User: The target is an archaeal PadR family transcriptional regulator: MLCVSAICMCGHGHGPCHYPAVGLVQLLILRVLHERPSHGYQIMDELEKMTSMKYIPEAGAVYTILRRMEERGLVTSEWKKKQSGADRRVYTLTEAGVEALKEGLKAVKTRTELMDSLVQFYDAHFAEKEEGGDA
The starting nanobody is: EVQLVESGGGLVQPGGSLRLSCVGSGRTSDILSTGWYRQAPGQEPEFLARIFRSGSAFYADSVKGRFTISRDLAKSTVYLQMDYLKPEDTAVYYCNALMFGFENDAWGQGTQVTVSS

Predicted starting complex, target first:
Amino acid sequence: MLCVSAICMCGHGHGPCHYPAVGLVQLLILRVLHERPSHGYQIMDELEKMTSMKYIPEAGAVYTILRRMEERGLVTSEWKKKQSGADRRVYTLTEAGVEALKEGLKAVKTRTELMDSLVQFYDAHFAEKEEGGDA
Amino acid sequence: EVQLVESGGGLVQPGGSLRLSCVGSGRTSDILSTGWYRQAPGQEPEFLARIFRSGSAFYADSVKGRFTISRDLAKSTVYLQMDYLKPEDTAVYYCNALMFGFENDAWGQGTQVTVSS
């Protein structure tokens, strides 16, 4: 799971930070496609909104992820002819892709519940020690 | 980590059947789904079928009706039953596990399937 191994949040106040786990980005892409078929830069725009501009893979990385998703049977793609200008490759979530999103989110939910229980333990056993000034 | 080992490949005549097995070991509880791919020489890998933890199975159009994916959870094994085999099914068949977190997939070493008279 993404948050336990230290720098999952790139908010520590230092320069470079690790990207979110690749699997998290893939789940976010599946979410975008669950809403509607999309081409690559629409997906990137939605990722920026979802992460509040924290970290977005480079365009090449997004297309690599999409290609692998298609190889896995999670998405399909086709060129859509535009009235003018260049054709765009549009990605559509398959039924297997919907199942992958659902199963991935179930796993996230379970891990989030575990993390919440750890936070509750911290609150119950250690939060008063950190109040320093109130005692 | 997860390790996958395929078996069951071989030579079969057109119209015949073959059953491939994929045995998983290691942290198999992190597997979201297990699937089968094939690759013929000089071609890109082709997705065939995938079964999720829920038991839901999905198939490429090219193999629907002829291939069936199934699993035995107690043995940590996923099967691909291939019926009505054709020469164009000749390829190396690979087992693949999609992991929670969508990190690097686990892949088996591949097993050769040859369909010829």
Where is the site?

Model: It spans target helix residues around Q26–L30, R68–R72 and E95–A107, plus loop residues including A21, G23 and G73. Numbering runs sequentially along each chain, without an antibody scheme. All structures and binding effects here are computed rather than measured.

User: Is D105->G an upgrade over the starting nanobody?

Model: No, it is a predicted downgrade. D105 in CDR3 forms a salt bridge with target R72. The variant cannot be placed confidently, but glycine has no charge to sustain that pairing.

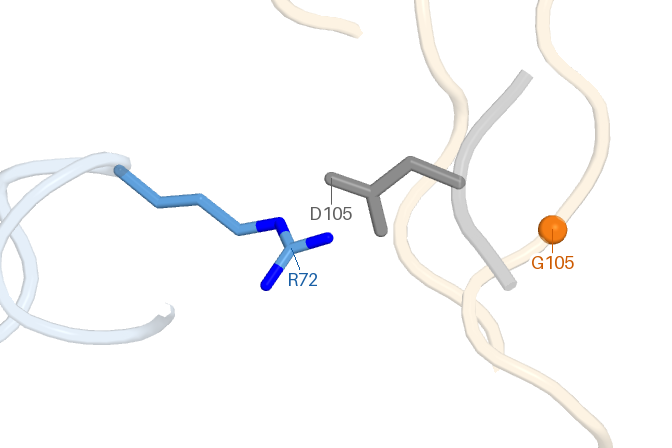
D105->G beside target R72, with the old side chain gray, the new residue orange and the target blue. The close-ups each come from a single predicted structure, whose polar contacts are dashed; some don't hold up in repeat predictions, and the text doesn't count them.

User: Is binding preserved, improved or reduced following F52->Y + S54->N?

Model: Predicted binding is reduced. In CDR2, F52 rests against target A96, E99, A100 and E103, while S54 hydrogen-bonds to target E99. No reliable pose emerges, and the effects of the added hydroxyl and the larger amide cannot be separated.

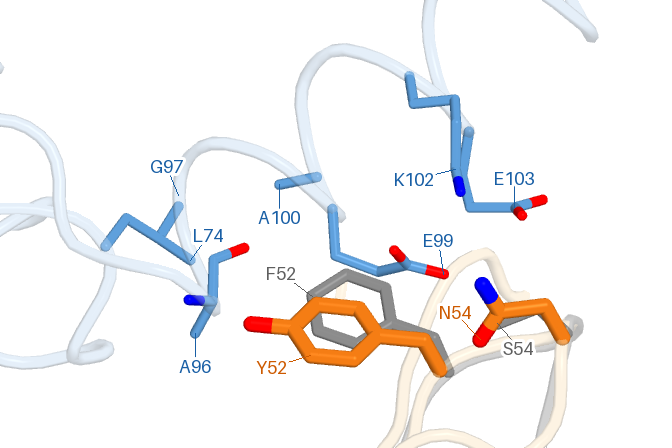
F52->Y + S54->N overlaid on the parent pose, near target A96, E99, A100 and E103.

User: Before I order L98->F, does it hurt binding?

Model: Yes, binding is expected to suffer. L98 in CDR3 leans on target R72. A rigid ring may crowd that spot, though its placement is uncertain.

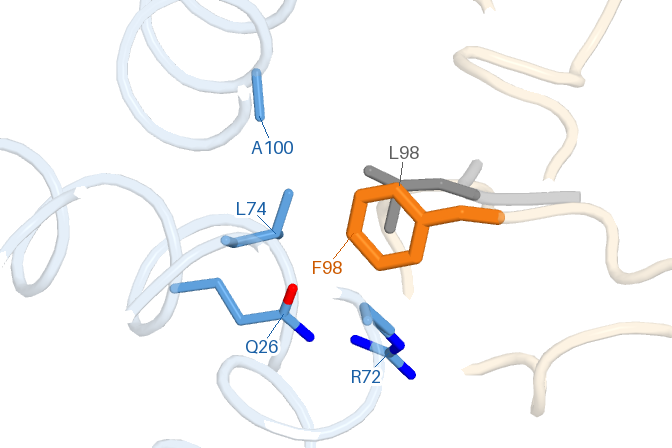
L98->F among target Q26, R72, L74 and A100.

User: Does the binder attach better after S56->N?

Model: Yes, it is predicted to attach better, and this becomes the parent sequence. Both side chains at this CDR2 position touch target E99 and hydrogen-bond to it. The amide may meet the carboxylate more comfortably, but the unchanged contacts do not explain the gain.

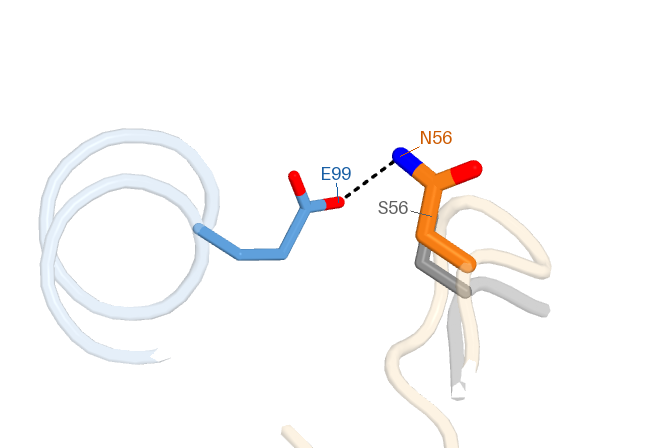
S56->N beside target E99.

User: Is D30->W an upgrade over that parent sequence?

Model: No, it is a large predicted downgrade, with no dependable pose. D30 in CDR1 pairs with target R111 in the starting design. A bulky, neutral indole cannot replace that salt bridge.

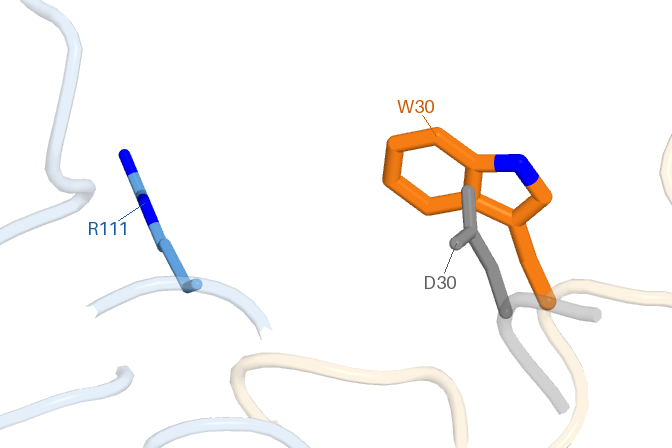
D30->W beside target R111.

User: Does F100->Y preserve, improve or reduce binding?

Model: It greatly improves predicted binding and is carried forward. F100 in CDR3 lies against target A107, V108 and R111. Tyrosine keeps target A107, reaches P20 and makes a backbone-to-backbone hydrogen bond with G23. Its hydroxyl is not part of that bond, so it may help by reseating the loop.

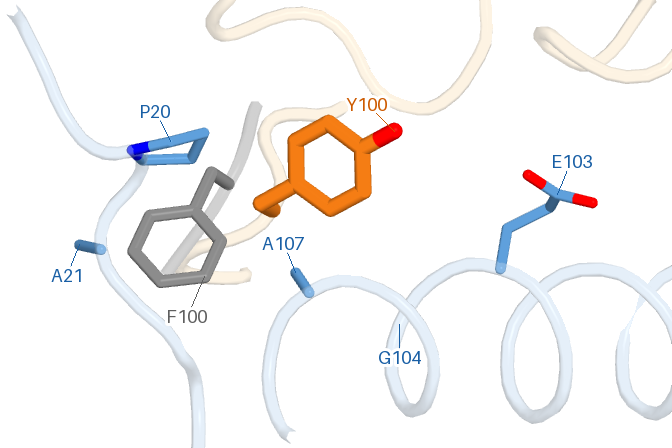
F100->Y, with the old binder overlaid on the new pose, near target P20, G104 and A107.

User: Before F102->D goes on the order sheet, does it harm binding?

Model: Yes, computed binding suffers badly. F102 in CDR3 nestles against target Q26, L27 and L30, and its backbone hydrogen-bonds to target R72. The variant's pose is unresolved, but burying a charge beside those leucines is probably costly.

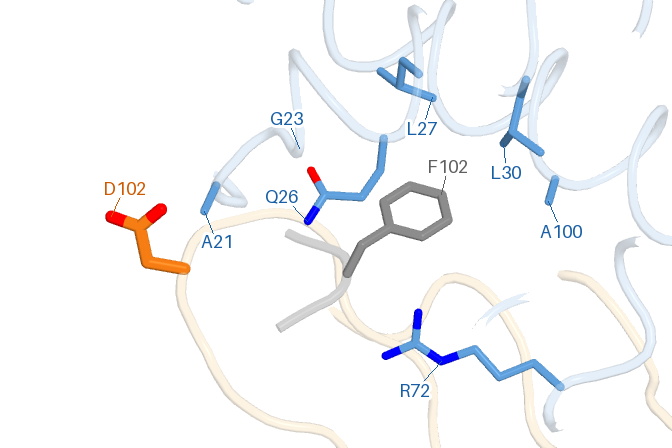
F102->D overlaid on the parent pose, near target Q26, L27, L30 and R72.

User: After G101->K, does the binder hold on better?

Model: No, it is predicted to hold less well. This CDR3 position trades a backbone hydrogen bond with target A21 for simple packing there. Binder S29 and F102 gain contacts with target H18 and L74, respectively, but binder F47 leaves target G73 and binder E103 loses its backbone bond to target R72. The losses apparently weigh more.

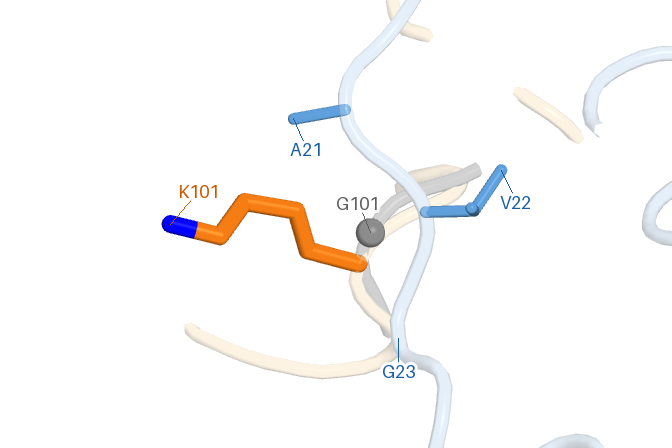
G101->K beside target A21, V22 and G23.

User: Is Y100->W a step up?

Model: No, it is a steep step down in predicted binding. Tryptophan cannot be positioned reliably. Its larger ring may not fit between target P20 and A107 while preserving the backbone bond to target G23.

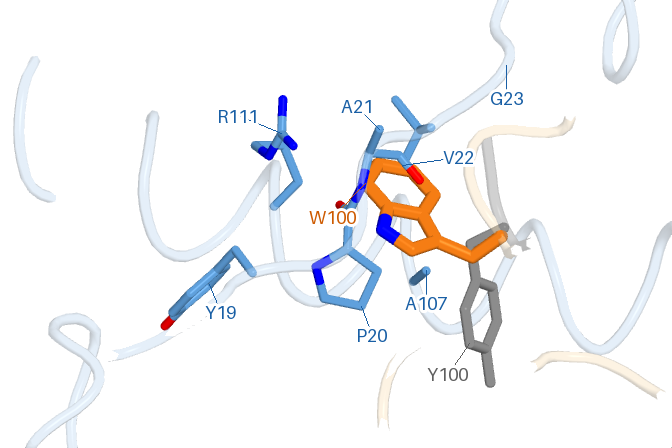
Y100->W overlaid on the parent pose, near target P20, G23 and A107.

User: Is binding maintained, raised or lowered by L98->V?

Model: Modelled binding is sharply lowered, leaving no trustworthy pose. Valine may be too short to reach target R72 as leucine does. Since phenylalanine also loses, shape seems to matter beyond hydrophobicity.

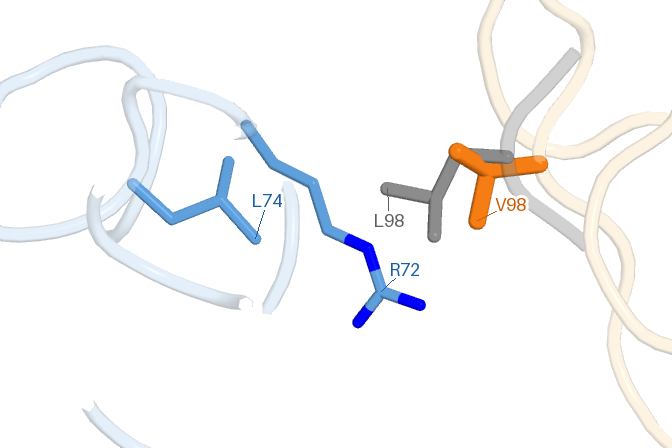
L98->V overlaid on the parent pose, near target R72 and L74.

User: If I order R50->T, does binding suffer?

Model: Yes, severely, according to the prediction. R50 in CDR2 hydrogen-bonds to the backbone of target R72, whereas the shorter threonine makes no lasting contact. Despite some new contacts elsewhere, framework Y37 also loses its bond to the backbone of target E71, and binder Y100 leaves target P20.

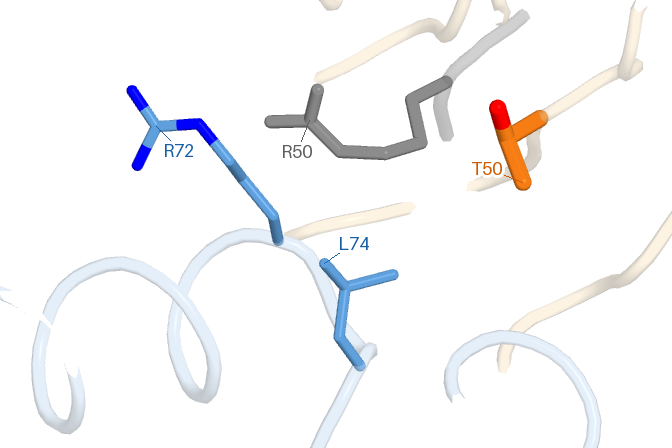
R50->T beside target R72 and L74.

User: Does T28->I + G101->H make the binder attach better?

Model: Yes, modelled attachment improves, and both mutations join the parent sequence. H101 keeps the backbone bond to target A21 and adds packing against it. Position 28 in CDR1 has no stable target contact before or after. Histidine is the likelier contributor, but this round does not isolate it.

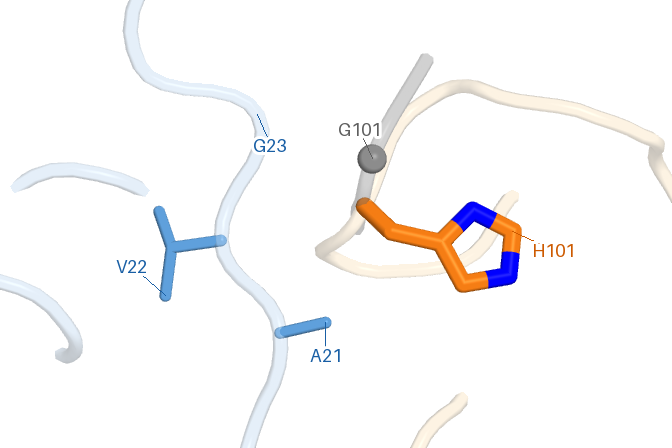
G101->H beside target A21, V22 and G23.

User: Is F52->L + F58->L an upgrade?

Model: No, it is a major predicted downgrade. These CDR2 rings cover one target helix, with F58 against target E95, A96 and E99. Leucines may cover it less fully, though the pose is uncertain and neither mutation can be blamed alone.

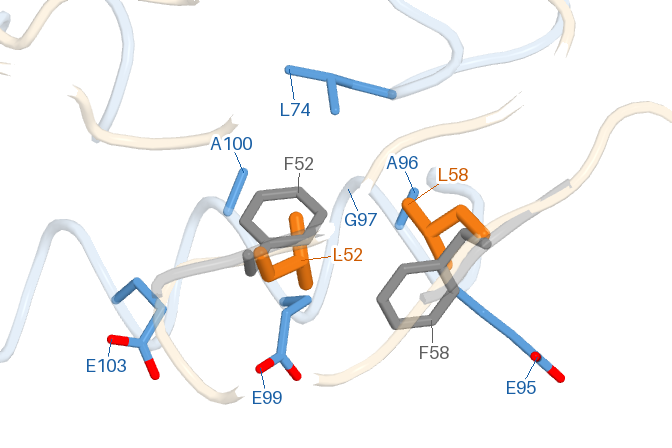
F52->L + F58->L overlaid on the parent pose, near target E95, A96, E99 and A100.

User: Does S54->A + F58->L leave binding preserved, improved or reduced?

Model: Greatly reduced in the prediction, without a convincing pose. Alanine lacks the hydroxyl that bonds to target E99, and leucine removes the ring beside it. F58->L recurs from the previous round, which casts suspicion on it without proving it responsible.

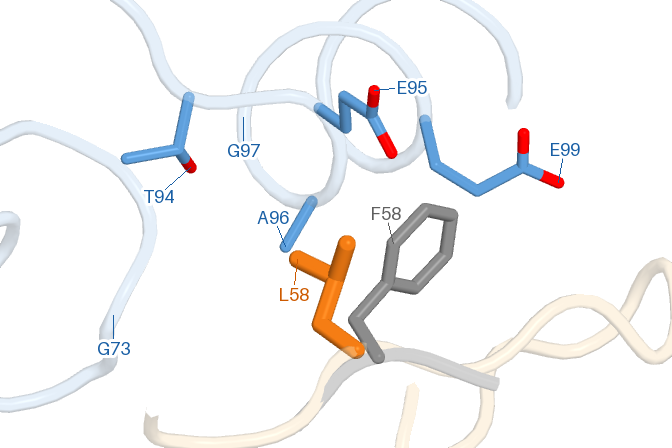
F58->L overlaid on the parent pose, near target E95, A96 and E99.

User: Before I order D105->E, does it hurt binding?

Model: Yes, expected binding drops heavily. Glutamate keeps the charge but adds a carbon. Its placement is unclear, but with glycine also losing, the salt bridge to target R72 seems to need both charge and a particular reach.

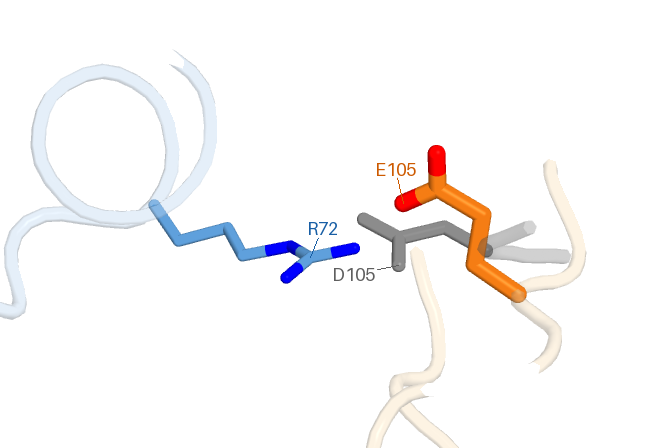
D105->E overlaid on the parent pose, beside target R72.

User: Does the binder attach better with F58->W?

Model: No, it is predicted to attach less well. Tryptophan retains the packing and adds a hydrogen bond to target E95, but binder F47, F52 and N56 lose packing against target G73, E103 and E99, respectively. The larger ring may displace its neighbours.

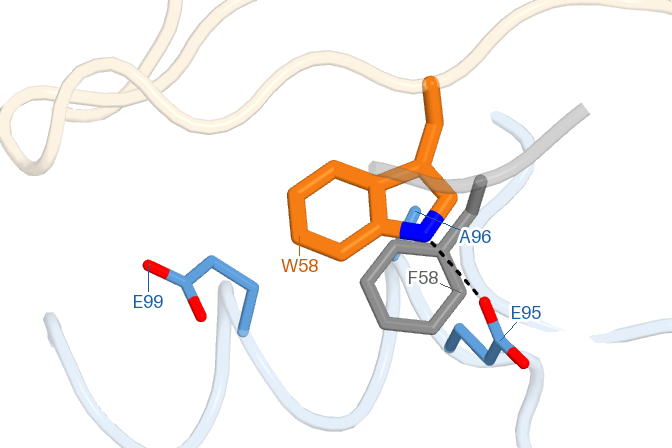
F58->W beside target E95, A96 and E99.

User: Is R27->K + F58->D an upgrade over the parent sequence?

Model: No, it is a large computed downgrade. Position 27 in CDR1 loses a glancing contact with target H18, and D58 only grazes target A96. The binder shifts, breaking framework contacts with target E71 and G73. Repulsion between D58 and target E95 and E99 is plausible, though neither mutation is isolated.

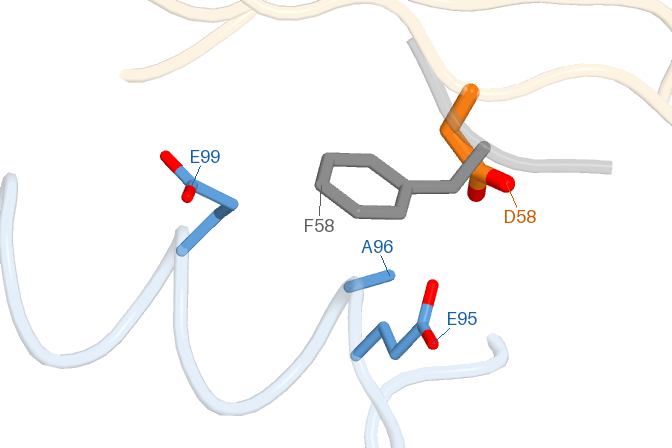
F58->D beside target E95, A96 and E99.

User: Is binding preserved, improved or reduced following H101->W?

Model: Predicted binding is strongly reduced. Tryptophan leaves target A21 for L24, A107, V108 and R111 as the binder shifts. Its backbone bonds to target G23, while binder Y100 loses that bond and its contact with target G104. The new packing seems to come at tyrosine's expense.

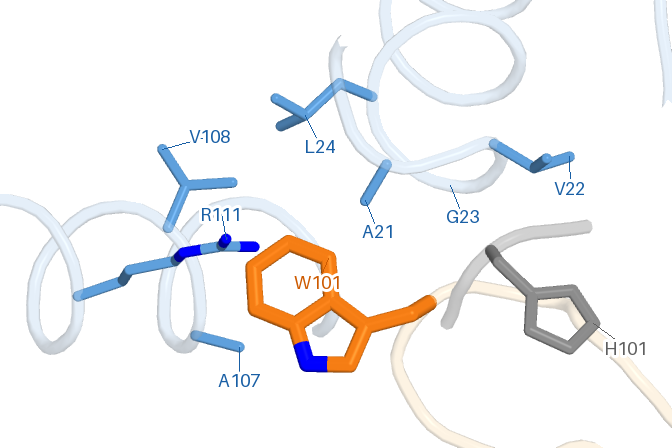
H101->W among target A21, G23, L24, A107, V108 and R111.

User: Which design is best overall?

Model: T28->I + S56->N + F100->Y + G101->H is predicted to bind far better than the start, with a confidently modelled interface: EVQLVESGGGLVQPGGSLRLSCVGSGRISDILSTGWYRQAPGQEPEFLARIFRSGNAFYADSVKGRFTISRDLAKSTVYLQMDYLKPEDTAVYYCNALMYHFENDAWGQGTQVTVSS

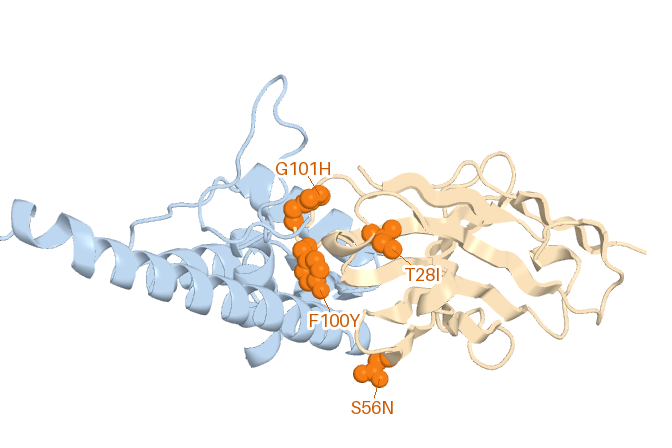
The final complex, with the target pale blue, the binder pale orange and the mutated side chains as orange spheres.

User: What does this target want from a binder?

Model: Around target R72, the predictions favor a long hydrogen-bond donor in binder R50, leucine's shape at 98 and the short acid D105, supported by framework Y37 and F47. Along the target helix bearing E99, they favor binder phenylalanines at 52 and 58 beside the small polar S54 and N56.

In CDR3, they favor Y100 and probably H101, with backbone bonds to target G23 and A21, plus hydrophobic F102 against target L27 and L30. Binder D30 is worth keeping, although its salt bridge is absent from the final interface.

They disfavor tryptophan at binder positions 30, 58, 100 and 101, lysine at 101, aspartate at 102 and probably 58, and resizing the side chains that surround target R72.